Nanobody mutations and predicted binding to a STAS domain protein

The target is a STAS domain-containing protein from Mycobacteriaceae.

Target sequence: MTVTSIRSRSADRRRFSIGSTALRVDSRTRGRGRTAHTTVSVSGDIDTVNAAEFAATVRDAACGCSGLVLDLTEVDFMAVDGMSALHAINAQVLRGGVEWCVVASPAVARVLGLCDPEGLIPSARIASLRGAEIA

Starting nanobody, numbered sequentially along the chain: EVQLVESGGGLVQPGGSLRLSCAASGFTLSDDRMSWVRQAPGKGLEWIGRINTSGTTRYNPSLQSLVTISRDNSKNTLYLQMNSLRAEDTATYYCAREAIEGFILVEYWGQGTTVTVSS

Predicted starting complex, target first:
């Protein structure tokens, strides 16, 4: 599988396309050194063909950061091979001392609920701030 | 600091169209996921759709044929185009910013603009 990187000219943004499936991966890093925080945003489907390359791409984007958010809110389908990819990411980021979480779409949340009931893959919490309650 | 100001609401006849605006300040609109949400009188919040940092849009399936979300990065402004309006589209419409702060997804909301669909 061939990964085509589409990189913004800004030092804080990167974009990838993985194979013919058009799985797109955008990364954005804020801060420097120990405060560097990378958000990796993915759109498209995670399937048996692209799961390994997806995992490798996320791991590469997370190099050198202290915190990683994997934003899967635009992933409308994830094959169970996606769980193997998430576990591979988890193993590497934990070895590197990188704290991380996944922000799931409904489809990804369903797979997580079925395949990771003990919550080994950390999920982001959602908070509404600054007067978010509407009467 | 961070502000979201919706505008363009008002009275419109059934079958009409309306474009709402959300002017953003204190952040670059294209850096974060932006959403439109509405609340009809006496009802709960209903998600309309969102636009991601890449420019890709997603919509509530029940509204997908009626709405279009776009943005103008040079004006730091988000838009909601609504067509074929009906009485049940009467609501207060909000834009929202989803920002990741640490490992928390934080939602910032505007004050809303009211749309009334009535003959």
């Amino acid at each position: 599988m061939t990964v085509t990187s589409i990189r913004s000219r800004s030092a804080d943004r990167r974009r990838f396309s993985i194979g013919s499936t058009a799985l797109r991966v955008d990364s954005r890093t804020r801060g420097r050194g120990r405060t560097a925080h990378t958000t990796v945003s993915v759109s498209g489907d995670i399937d048996t063909v692209n799961a390994a390359e997806f995992a490798a791409t996320v791991r590469d984007a997370a190099c050198g950061c202290s915190g990683l958010v994997l934003d899967l809110t635009e992933v409308d389908f994830m094959a169970v091979d996606g769980m193997s990819a998430l576990h591979a990411i988890n193993a590497q980021v934990l070895r590197g001392g990188v704290e991380w979480c996944v922000v799931a779409s409904p489809a990804v949340a369903r797979v997580l609920g079925l395949c990771d009931p003990e919550g080994l893959i950390p999920s982001a919490r959602i908070a509404s701030l600054r007067g978010a309650e509407i009467a | 600091e961070v502000q979201l100001v919706e505008s363009g609401g008002g009275l419109v006849q059934p079958g009409g169209s309306l474009r709402l605006s959300c002017a953003a300040s204190g952040f670059t609109l294209s850096d974060d996921r932006m959403s439109w949400v509405r609340q009809a009188p006496g009802k709960g919040l209903e998600w309309i759709g969102r636009i991601n940092t890449s420019g890709t849009t997603r919509y509530n399936p029940s509204l997908q044929s009626l709405v279009t979300i776009s943005r103008d990065n040079s004006k730091n402004t988000l838009y909601l185009q609504m067509n074929s309006l009906r009485a049940e589209d009467t609501a207060t419409y909000y834009c929202a910013r989803e920002a990741i702060e640490g490992f928390i997804l934080v939602e910032y909301w505007g004050q809303g603009t009211t749309v009334t669909v009535s003959s």

Every structure and binding outcome described here is a computed prediction, and none has been measured in the laboratory.

The first variant carries S54Y in the nanobody's CDR2, and its predicted affinity rises. The starting design cannot be placed reliably on the target, whereas the variant can. Y54 lies against target R15, R24 and D26 and hydrogen bonds to the backbone of D26. A tyrosine ring can cover the long arginine side chains as a small serine cannot, which may explain the gain. This variant becomes the baseline, the best design so far and the one to which further mutations are added.

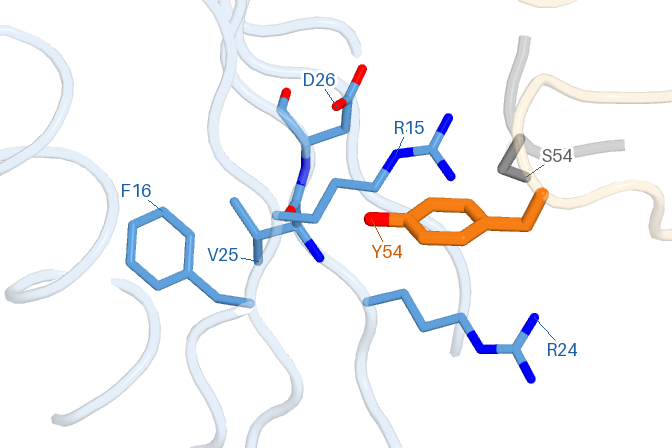
S54Y beside target R15, R24 and D26, with the old side chain in gray, the new one in orange and the target's residues in blue. In every panel, a dashed line is a polar contact in that particular model; the text goes by what most predictions agree on, which may be fewer bonds.

Combining N52Y/T56W in CDR2 with I100W/F103L in CDR3 brings a large predicted loss. In the baseline, N52 only grazes target E74, and T56 has no lasting partner. The CDR3 pair does more: I100 rests on target V69 and D71, and F103 nestles among target H37, G67, V69, E99, W100 and C101. The variant has no dependable binding orientation. Disturbed CDR3 packing is a plausible cause, but the four effects cannot be separated.

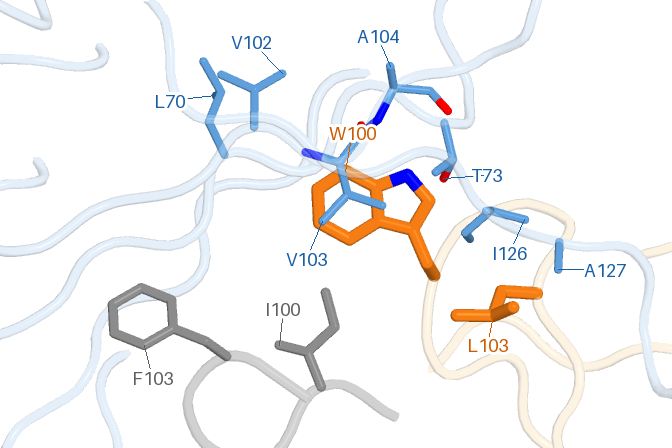
F103L and I100W laid onto the earlier design's pose, with target L70, T73, V103 and I126.

The variant D31K/R33Q/N52G/F103H ranks worse than the baseline. It removes the CDR1 charges that form salt bridges, D31 with target R13 and R28, and R33 with target D71 and E74. It also deletes the N52 side chain and puts a more polar ring in place of F103. Lysine near two target arginines could be repelled, but the new complex is too uncertain to show what matters most.

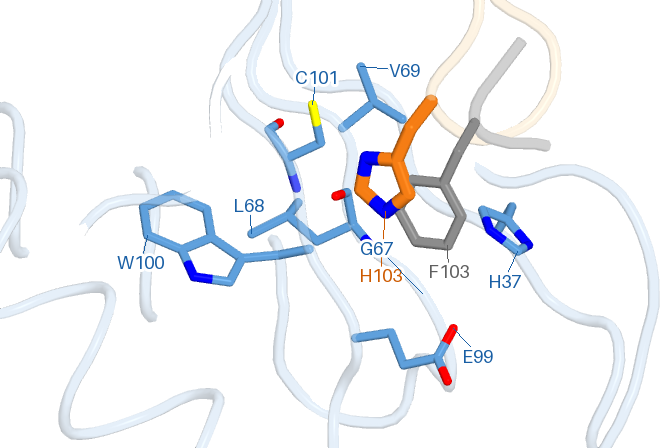
F103H laid onto the earlier design's pose, among target H37, V69, E99 and W100.

Y54I leaves predicted affinity about where it was. Isoleucine packs against target D26 but lacks the tyrosine's arginine contacts and hydrogen bond, while binder E107 picks up a contact with target S128. An aromatic ring therefore seems optional here, since another sizeable, uncharged side chain serves about as well. The baseline keeps Y54.

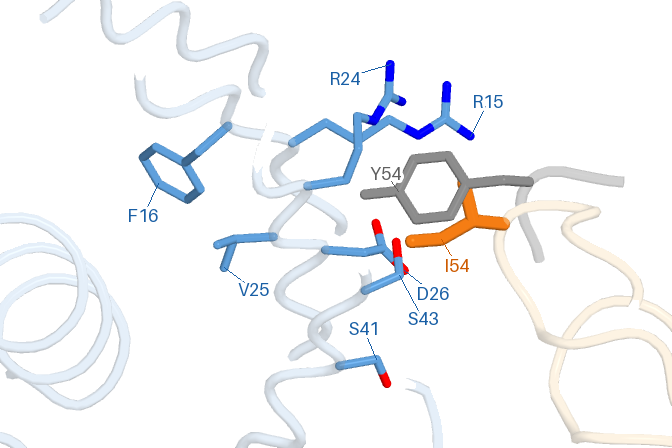
Y54I with target R15, R24, D26 and S43.

At the same position, Y54D is expected to hurt. Without the tyrosine lying on target R15, R24 and D26, the model no longer settles on a clear placement. Aspartate might look suited to the arginines, but it offers little packing surface and would probably sit near the like charge of D26.

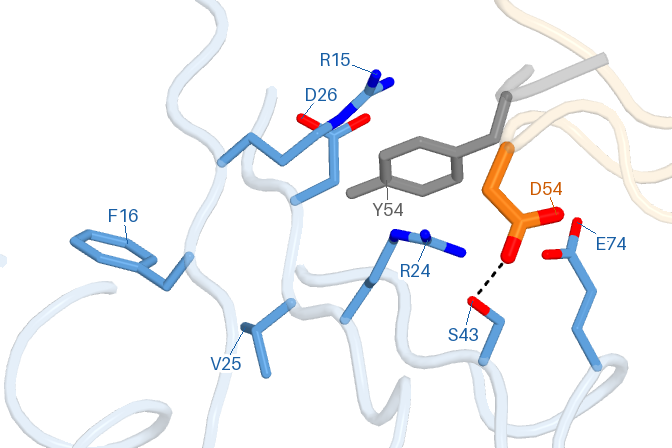
Y54D with target R15, R24, D26 and E74.

Predicted affinity falls with D31Y/F103Y. The first mutation removes the charge that pairs with target R13 and R28, and the second adds a hydroxyl to a ring already surrounded by target residues. Either could be costly, and the variant's position is too doubtful to tell which. Neither is kept.

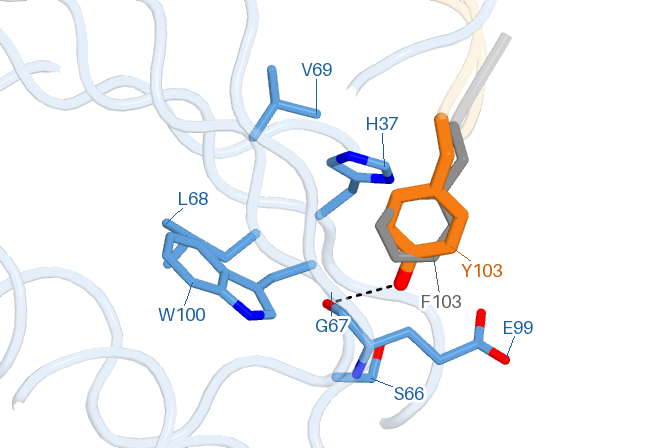
F103Y among target H37, G67, V69, E99 and W100.

D31Q on its own is predicted to be tolerated, ranking level with the baseline. The salt bridges to target R13 and R28 give way to hydrogen bonds with R28, and the packing on R28 remains. The nanobody also shifts, and its E107 comes against target S128. A neutral polar residue can apparently stand in for the acid, but with no gain, D31 stays.

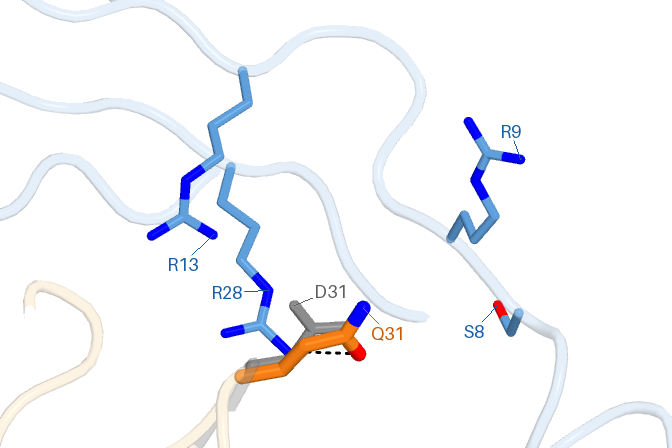
D31Q near target R13 and R28.

The CDR3 pair I104T/E107I gives a predicted gain. I104 had no stable contact, whereas T104 packs against target R125 and I126. E107 only brushed target S128, L129 and R130, whereas I107 forms main-chain hydrogen bonds with the backbone of target A127 and L129. Binder W109 adds hydrogen bonds to target S128 and L129, and binder N52 now leans on target E74. Threonine and isoleucine both favor an extended backbone, so the pair may help CDR3 line up with the target strand, though neither can be credited alone. Both join the baseline.

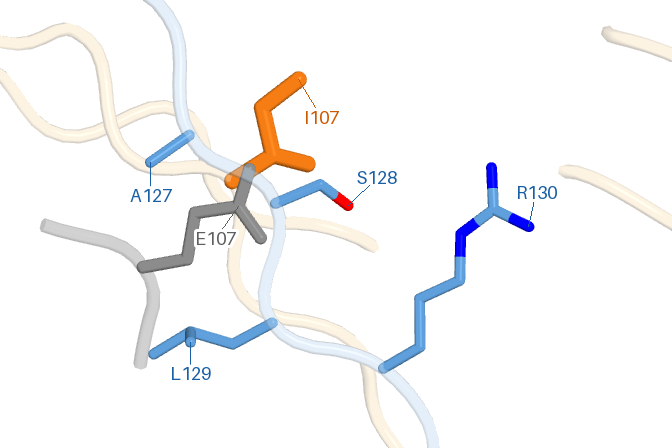
E107I alongside target A127, S128, L129 and R130.

G102E, also in CDR3, makes no appreciable difference to the ranking. The glycine's backbone hydrogen bond to target H37 is replaced by glancing contacts with target H37 and V69. There seems to be room for a side chain but little for glutamate to do, and G102 is retained.

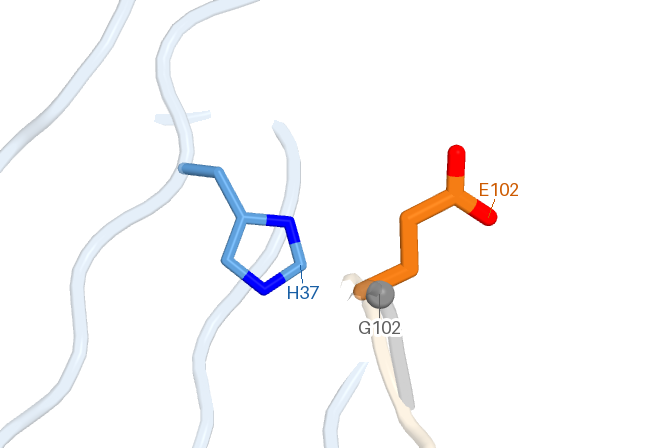
G102E next to target H37.

In CDR2, T56D is expected to help. Threonine made no persistent contact, while aspartate forms a salt bridge with target R24. Elsewhere, L45 in the nanobody framework gains packing against target I134. The likeliest reading is that an idle position now complements a nearby positive charge. D56 is carried forward.

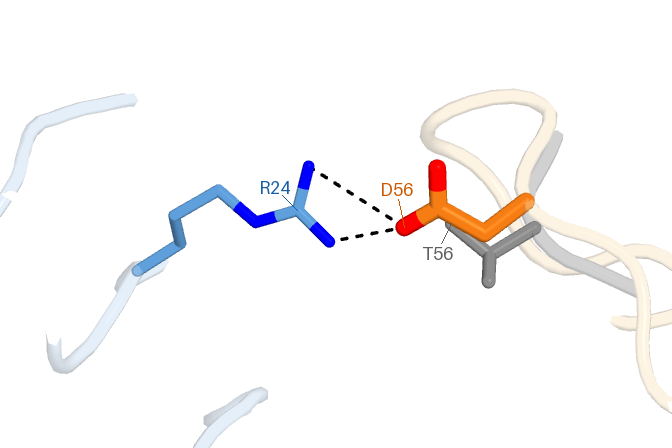
T56D next to target R24.

Against this new baseline, Y54E is predicted to be damaging. Glutamate trades the tyrosine's packing on target R15 and R24 for salt bridges with target R13 and R15, but it also comes close to the negative target D26. Binder R33, I100 and T104 lose contacts with target T73, D71 and I126, respectively. The new salt bridges apparently do not repay the repulsion and the lost packing.

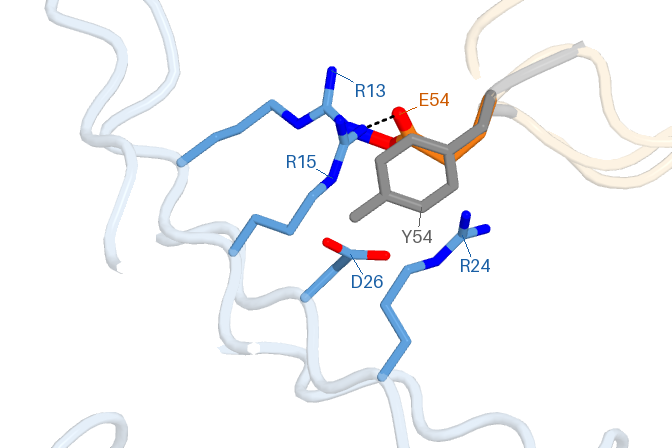
Y54E with target R13, R15, R24 and D26, the old binder laid onto the new pose.

The variant R33I/R58K/E98Q/E101L ranks better. In CDR1, I33 gives up the arginine's hydrogen bonds to target T73 and its salt bridge with target E74, but still packs against E74. In CDR3, Q98 hydrogen bonds to and rests on T73, where E98 had no steady partner. K58 preserves the CDR2 salt bridge with target D76, and binder position 101 has no stable contact before or after. Binder D31 regains its salt bridge and packing with target R28, while binder N52 loses its packing on E74. Q98 may be taking over part of the role of R33, but the gain belongs to the set, and all four enter the baseline.

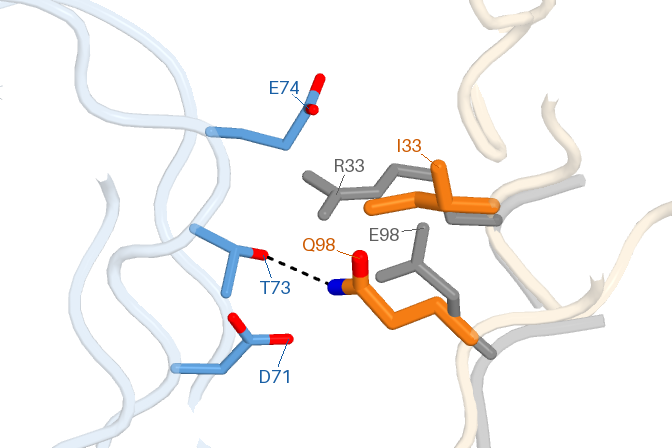
R33I and E98Q with target D71, T73 and E74.

With R50D in CDR2, predicted affinity falls steeply. R50 forms a salt bridge with target E74, and once its charge is reversed the nanobody has no trustworthy placement. Attraction has probably become repulsion, and because this is a single mutation, it points directly to the value of R50.

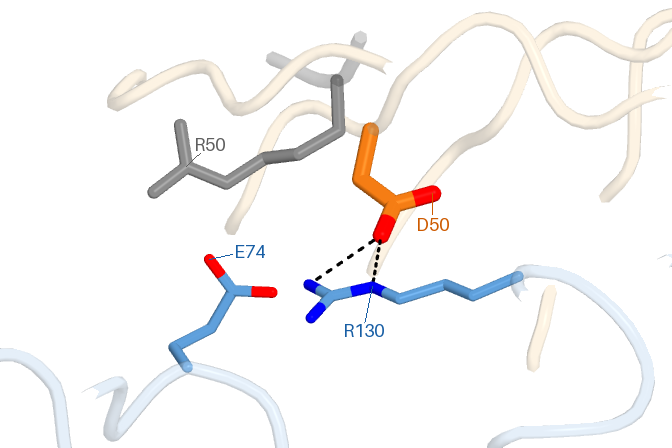
R50D with target E74 and R130.

Y54R ranks far worse than the baseline. The arginine packs against target R24 and hydrogen bonds to target S43, but it brings a positive charge up to R24 and loses the tyrosine's packing on target R15. Binder D56 loses its salt bridge with R24, T53 its backbone hydrogen bond to R15, and Q98 its packing on target T73. A new backbone hydrogen bond between binder W109 and target G131 evidently does not compensate.

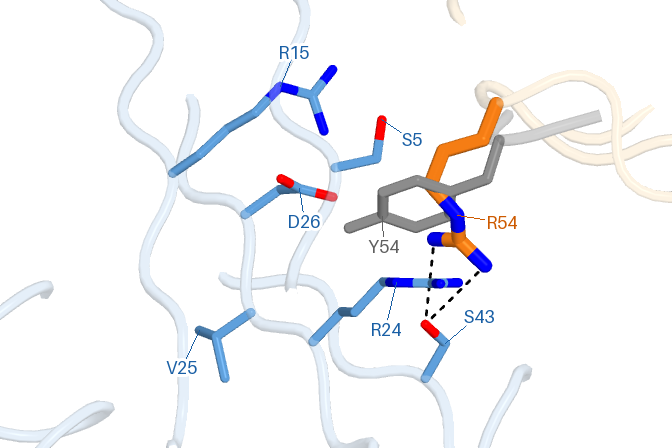
Y54R with target R15, R24, D26 and S43.

Y54R/D56S/I100F/I107L produces a large predicted loss. R54 now forms a salt bridge with target D26 but lies against the like-charged target R15 and R24, and S56 drops the salt bridge to R24. F100 keeps the contacts with target V69 and D71 and adds target T39 and V103, while L107 preserves the backbone pairing. Binder Q98 and L105 lose packing on target T73 and V103, respectively. Since Y54R alone is so costly, this variant says little about the other three mutations, and the baseline stands.

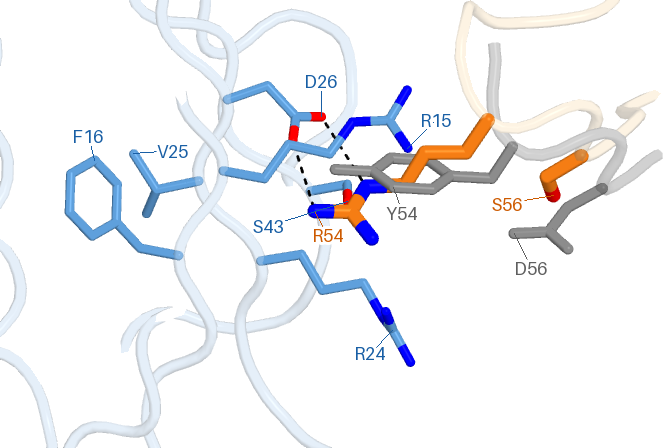
Y54R and D56S with target R15, R24, D26 and S43.

The best design overall carries R33I/S54Y/T56D/R58K/E98Q/E101L/I104T/E107I. It ranks far better than the starting nanobody, and its interface is predicted with confidence.

Final sequence: EVQLVESGGGLVQPGGSLRLSCAASGFTLSDDIMSWVRQAPGKGLEWIGRINTYGDTKYNPSLQSLVTISRDNSKNTLYLQMNSLRAEDTATYYCARQAILGFTLVIYWGQGTTVTVSS

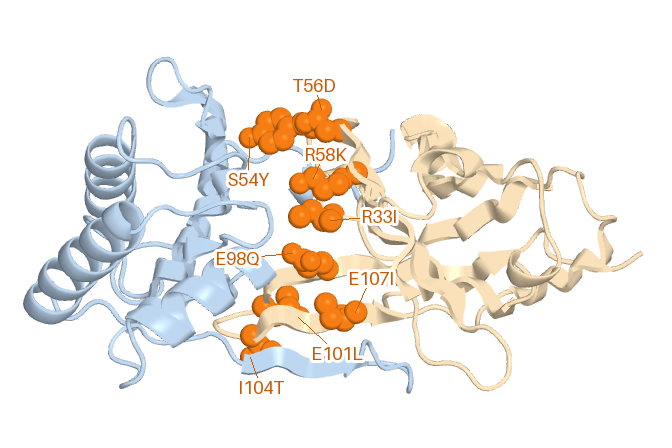
The whole final complex, with the target in pale blue, the binder in pale orange and the side chains that differ from the start as orange spheres.

Against this target, the predictions favor a sizeable, uncharged side chain at binder position 54, facing the mixed charges of target R15, R24 and D26. Tyrosine and isoleucine rank alike there. Charge is better placed where it has a clear opposite partner: binder D56 with target R24, R50 with target E74, and lysine or arginine at 58 with target D76. Binder position 31, near target R13 and R28, accepts aspartate or glutamine.

In CDR3, the favored design places Q98 on target T73, I100 on target V69 and D71, and F103 in the patch around target H37, V69 and W100. With T104 and I107 present, the loop pairs backbone to backbone with target R125, A127 and L129. These CDR3 choices rest on contacts and combined mutations, so each is individually less certain. The predictions argue against either charge at position 54 and against an acid at position 50. They also suggest caution in replacing F103, since every variant that does so ranks worse, though always with other mutations present.